The starting design is a 92-residue helical minibinder set against a DUF427 domain-containing protein from Tautonia. All structures and shifts in binding described here come from computation, not from experiment.

Target sequence: MSNPHQITIEPVAGRVLVTYADKTIADSTRALALKEGAMATAYYLPREDVVMAAMDRGERSTHCPFKGDASYFRLSVGDRVIDDVAWSYEDPRAEVAAIKDHLSFDRDKVGAIVVQ

Starting binder: RKFGKSKEEIRREYERLARALERIIKDPPEPAAQDIYGQAVYFVEEYLEYEEMERYVEEKLRGKNLSSLAYRRALLRALLEFIKERVEELLQ

The binder's second helix supplies most of the interface. At one end, its Glu30 and Pro31 meet the target's Trp87 and the loop bearing Asp106 and Arg107. In the middle, its Asp35 hydrogen-bonds to target Thr62 and Tyr89, while its Tyr37 lies along the target loop from Glu36 to Met39. Farther on, its Val41 and Tyr42 cover target Phe66. The third and fourth helices add contacts alongside.

Each mutant is built on, and compared with, the best design so far, called the incumbent. Changes always refer to binder residues.

## Mutant 1: Leu69Arg

Leu69Arg leaves predicted binding about the same. In helix 4, leucine has no steady contact with the target, whereas arginine forms a salt bridge with target Asp108. The attraction may only repay the cost of stripping water from the charges, and the change is not kept.

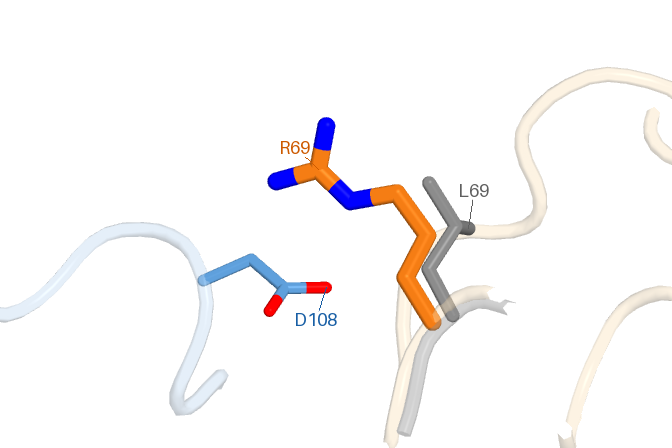
Leu69Arg beside target Asp108, with the old side chain gray, the new one orange and the target blue. Only one of the repeated predictions is pictured each time, with dashes for its possible hydrogen bonds; some don't hold up in repeat predictions, and the text doesn't count them.

## Mutant 2: Glu30Tyr/Asp35His

Glu30Tyr/Asp35His ranks worse than the incumbent. Tyrosine still touches target Trp87 but gives up glutamate's salt bridge and hydrogen bond with Arg107. Histidine trades aspartate's hydrogen bonds to target Thr62 and Tyr89 for one to the His63 backbone. Either loss could be responsible.

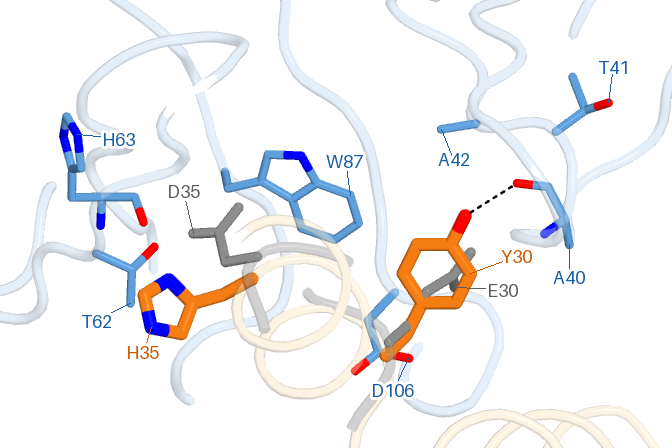
Glu30Tyr and Asp35His with target Thr62, His63, Trp87 and Asp106.

## Mutant 3: Glu30Gln

Glu30Gln is about as likely to bind as the incumbent, by the model. Glutamine retains the contact with target Trp87 and the hydrogen bond to the Arg107 backbone. It loses the salt bridge but also removes a negative charge near target Asp106, so the effects may cancel. Glutamate stays.

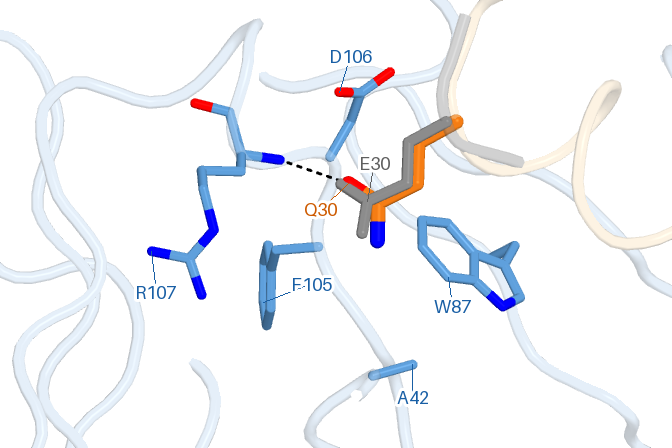
Glu30Gln among target Trp87, Asp106 and Arg107.

## Mutant 4: Gln34Ser/Glu45Val

Gln34Ser/Glu45Val is predicted to boost binding and becomes the incumbent. Both helix 2 side chains shrink. Glutamine rests against target Lys67 and Trp87 and bonds to Tyr89, while serine only grazes the surface. Valine keeps glutamate's contact with target Pro4, but not those with His5 and Phe66.

Elsewhere, binder Tyr50 gains a hydrogen bond to target His5, and the backbone of binder Glu30 gains one to target Asp106. Smaller residues may let the binder settle differently, though neither change can be credited alone.

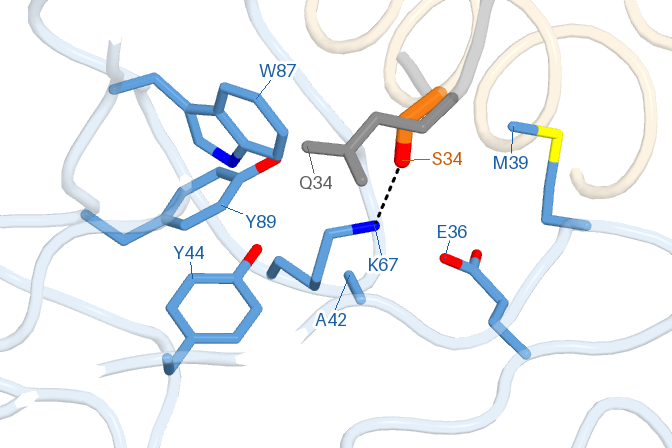
Gln34Ser with target Lys67, Trp87 and Tyr89.

## Mutant 5: Glu49Asp

Glu49Asp brings a predicted loss. Neither residue makes steady contact with the target from this binder loop, so the contacts offer no explanation.

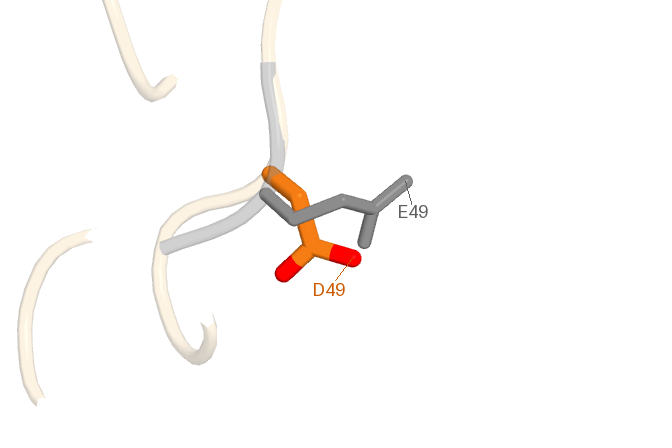
Glu49Asp, with no target residue near enough to draw.

## Mutant 6: Ala32Met/Val57Trp

Ala32Met/Val57Trp is expected to reduce affinity sharply. In helix 2, methionine preserves the backbone hydrogen bond to target Tyr72 and reaches Arg60 and Thr62. In helix 3, tryptophan presses on target Ala38, which valine only brushes. Added contact is no guarantee of a gain; one or both side chains may be too bulky.

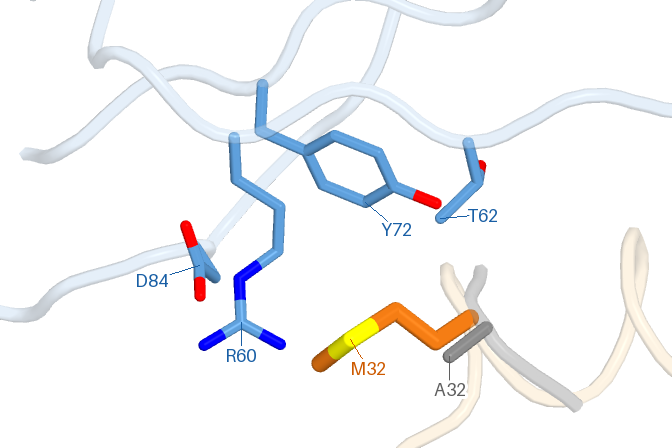
Ala32Met near target Arg60, Thr62, Tyr72 and Asp84.

## Mutant 7: Tyr50Trp

With Tyr50Trp, the design is less likely to bind, by the model. Either ring reaches from helix 3 to target Pro4 and His5, but tryptophan lacks tyrosine's hydrogen bond to His5, suggesting that the hydroxyl is useful. Binder Leu75 also loses touch with target Met39.

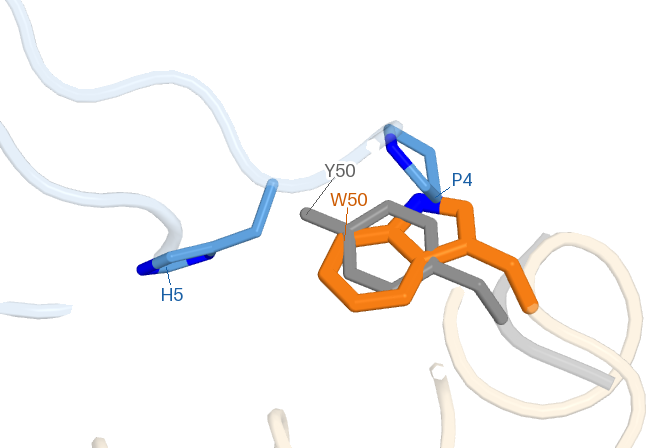
Tyr50Trp against target Pro4 and His5.

## Mutant 8: Pro29Gly/Pro31Leu

Pro29Gly/Pro31Leu ranks better, and both changes carry forward. Loop position 29 hardly meets the target before or after. Early in helix 2, Pro31 lies against target Tyr72, Trp87 and Asp106, whereas leucine meets Met39. Binder Ala32 takes up contact with target Trp87 and Asp106, and the backbone of binder Ala33 bonds to target Arg60. Removing rigid prolines plausibly lets this segment rearrange.

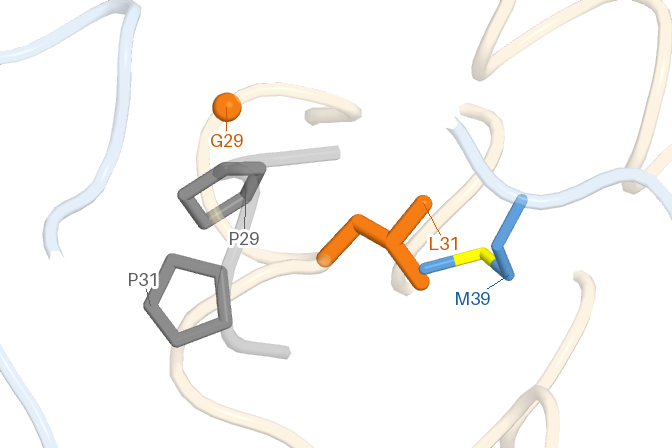
Pro29Gly and Pro31Leu with target Met39, the old binder overlaid on the new pose.

## Mutant 9: Leu61Trp

Leu61Trp is predicted to diminish binding. Neither side chain steadily engages the target from helix 3, yet binder Ala32 parts from target Asp106, and binder Ala33 loses packing against target Arg60 and Asp84. The large ring may act indirectly, by disturbing the binder's helices.

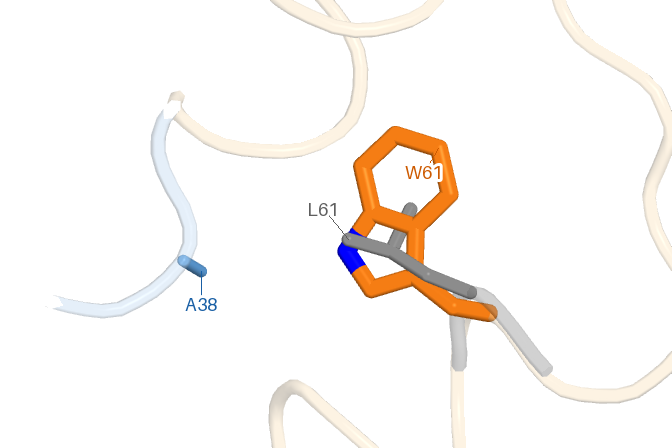
Leu61Trp and target Ala38.

## Mutant 10: Tyr37His/Gly38Met

Tyr37His/Gly38Met gives a large predicted loss. In the incumbent, Tyr37 touches target Glu36 and Met39 and bonds to the Ala38 backbone, while Gly38 skims target Cys64, Pro65 and Phe66. The mutant cannot be placed reliably, so its contacts are unknown. Losing the tyrosine and crowding the glycine's space are both possible causes.

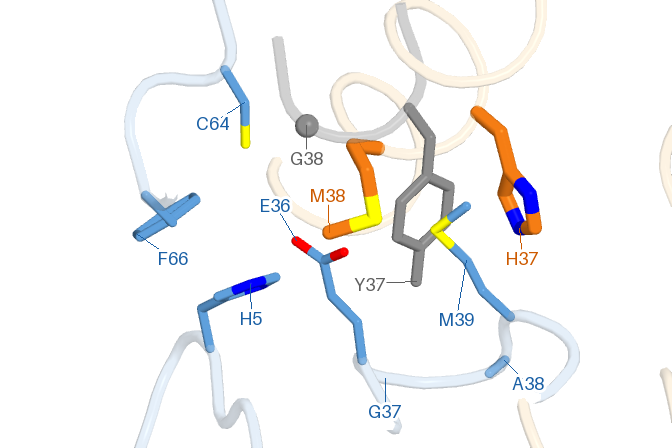
Tyr37His and Gly38Met with target Glu36 through Met39, Cys64 and Phe66.

## Mutant 11: Tyr37Gln/Tyr42Met

Tyr37Gln/Tyr42Met ranks far worse. Glutamine still reaches target Met39 but loses Glu36 and the bond to the Ala38 backbone. Methionine covers target Pro65 and Phe66, as the tyrosine it replaces does. That casts suspicion on position 37, although the paired changes leave the question open.

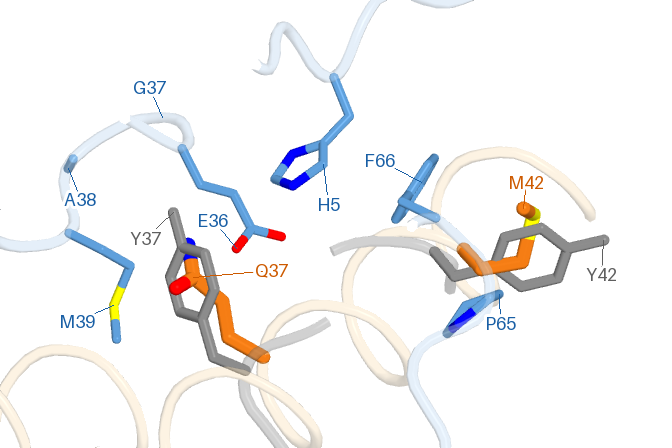
Tyr37Gln and Tyr42Met with target Ala38, Met39, Pro65 and Phe66.

## Mutant 12: Ala33Gln/Val41Leu

Affinity is expected to fall with Ala33Gln/Val41Leu. Glutamine meets target Tyr72 in place of alanine's partners, Arg60 and Asp84. Leucine keeps valine's contact with target His5 but not with Phe66. New contacts elsewhere, including a bond from binder Ser34 to target Lys67, apparently do not compensate.

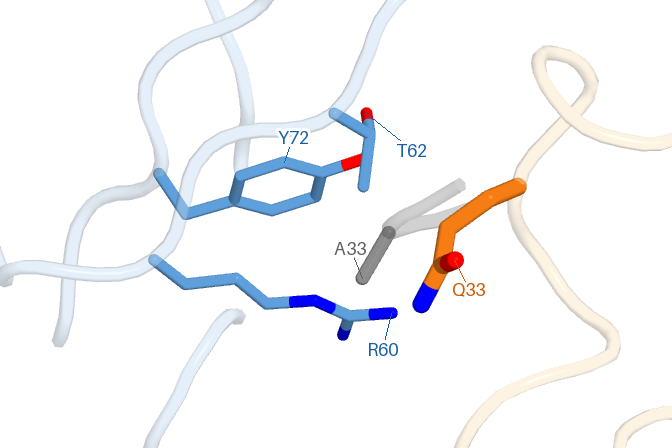
Ala33Gln with target Arg60, Thr62 and Tyr72, the old binder overlaid on the new pose.

## Mutant 13: Val41Ile

Val41Ile makes binding less likely, by the model. Isoleucine touches target His5 and Phe66 just as valine does, but binder Leu31 and Ala32 lose contacts farther along the helix. Taken with the leucine mutant, this suggests that even one extra carbon here alters how the helix sits.

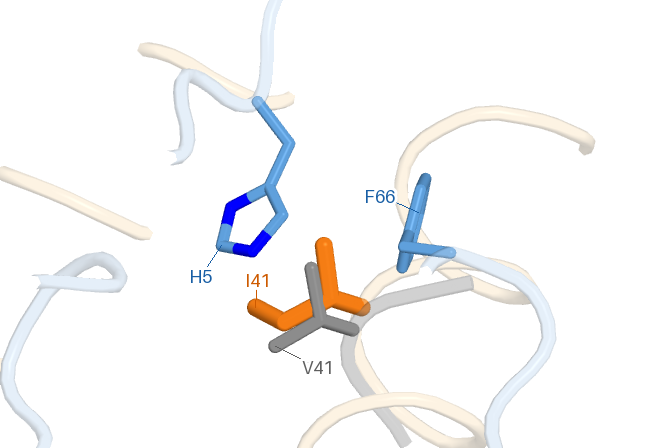
Val41Ile beside target His5 and Phe66.

## Mutant 14: Tyr37Phe/Val57Met

A predicted loss follows Tyr37Phe/Val57Met. Phenylalanine maintains contact with target Glu36 and Met39 and adds His5, but has no hydroxyl for the Ala38 backbone. Methionine loses valine's faint contact with target Ala38. The setback is milder than for the earlier Tyr37 mutants, hinting that ring and hydroxyl both contribute, though the accompanying changes differ.

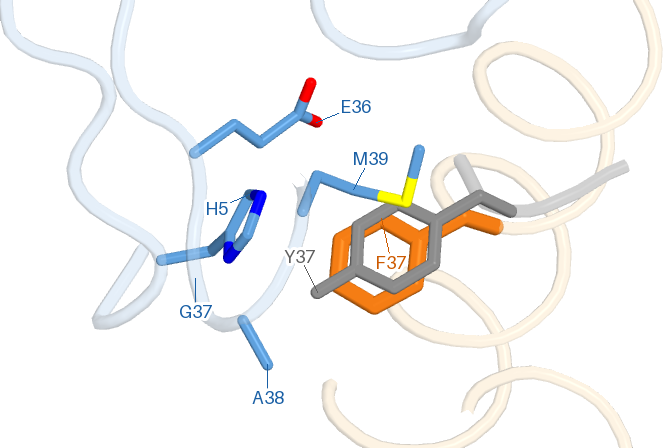
Tyr37Phe with target His5 and Glu36 through Met39.

## Mutant 15: Tyr37Arg/Gln39Met

Tyr37Arg/Gln39Met is predicted to diminish binding greatly. Of tyrosine's partners, arginine retains only target Met39. The binder's new methionine still rests on target Pro65 but cannot reproduce glutamine's hydrogen bond to the His63 backbone. Each change thus removes a bond to the target's main chain, which may explain the drop.

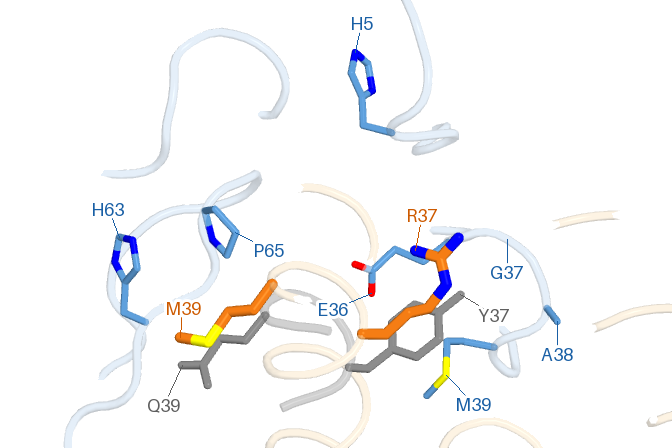
Tyr37Arg and Gln39Met with target Ala38, Met39, His63 and Pro65.

## Mutant 16: Asp35Arg

Asp35Arg ranks worse. Aspartate hydrogen-bonds to target Thr62 and Tyr89 and to the backbone of His63 and Cys64. Arginine merely leans on Thr62, and the binder shifts position. A long, positive side chain seems poorly suited to a site that accommodates a short hydrogen-bond acceptor.

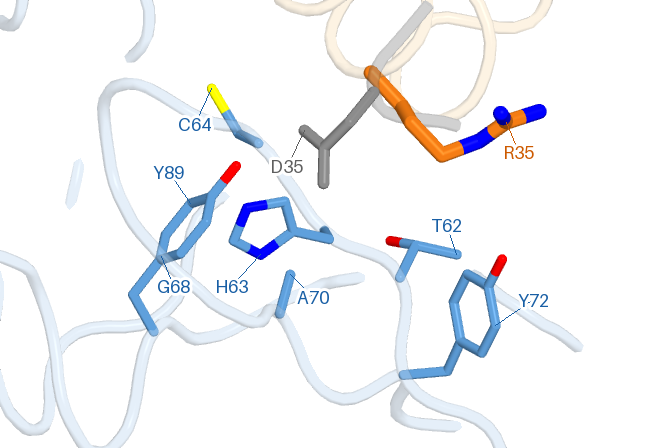
Asp35Arg among target Thr62, His63, Cys64 and Tyr89.

## Mutant 17: Ser34Pro/Leu75Phe

Ser34Pro/Leu75Phe is far less likely to bind, by the model. Proline meets target Trp87 where serine makes only glancing contacts, and phenylalanine in helix 4 touches target Ala38 as leucine does. Binder Ala33 loses its hold on target Arg60 and Asp84. Proline may distort helix 2, though the larger ring could also contribute.

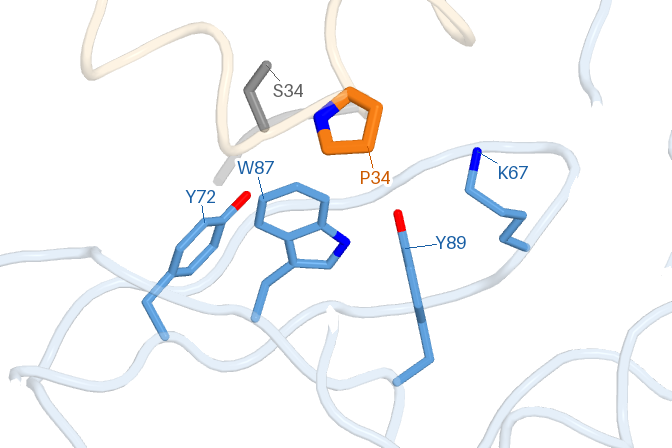
Ser34Pro with target Lys67, Tyr72, Trp87 and Tyr89, the old binder overlaid on the new pose.

## Mutant 18: Leu31Gly

Leu31Gly is expected to enhance affinity and is kept. Leucine's contact with target Met39 gives way to a hydrogen bond between the glycine backbone and target Tyr72. Binder Glu30 regains target Trp87 and Asp106, while binder Ala32 releases them. Having no side chain probably lets the main chain approach more closely.

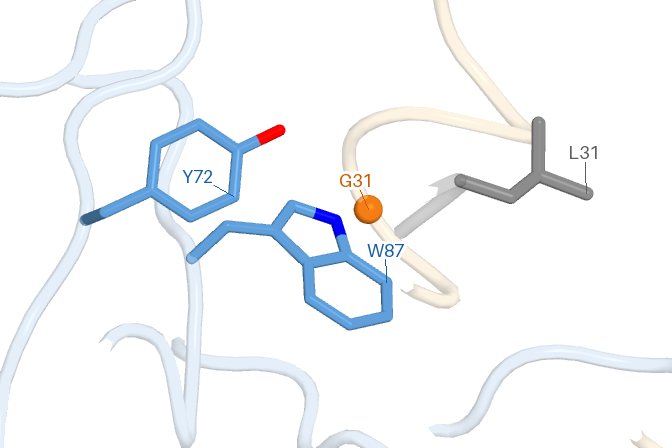
Leu31Gly with target Tyr72 and Trp87, the old binder overlaid on the new pose.

## The resulting design

The best design is mutant 18, which carries Pro29Gly/Pro31Gly/Gln34Ser/Glu45Val relative to the start. It ranks far better than the starting binder, and its interface is predicted with confidence.

Final binder: RKFGKSKEEIRREYERLARALERIIKDPGEGAASDIYGQAVYFVVEYLEYEEMERYVEEKLRGKNLSSLAYRRALLRALLEFIKERVEELLQ

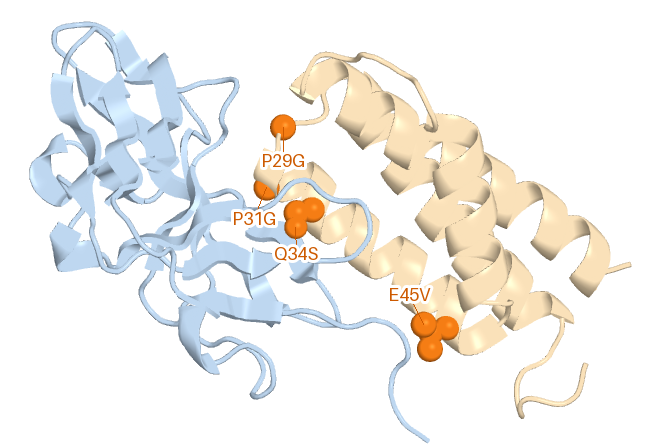
The whole final complex, with the target pale blue, the binder pale orange and side chains that differ from the start as orange spheres.

## What this target wants

The predictions favor an interface carried by helix 2. They prefer a short acceptor, aspartate, at binder position 35 for target Thr62 and Tyr89, and tyrosine at 37 for the loop around target Ala38. Every mutant replacing either ranks worse, although Tyr37 is never changed alone. Compact Val41 suits target His5 and Phe66, and Tyr50 offers target His5 both a ring and a hydroxyl.

Binder Gln39 bonds to the target's His63 backbone, binder Tyr42 covers target Pro65 and Phe66, and binder Leu75 meets target Ala38 and Met39, but their separate contributions are untested. Position 30 accepts glutamate or glutamine.

The predicted gains come from smaller side chains at 34 and 45, tested together, and from removing the prolines around the start of helix 2, with glycine the best residue tried at 31. An added salt bridge from position 69 brings no clear benefit. The predictions argue against extra bulk at 41, 50 and 61 and, less certainly, against bulk at 32, 38, 57 and 75 or proline at 34.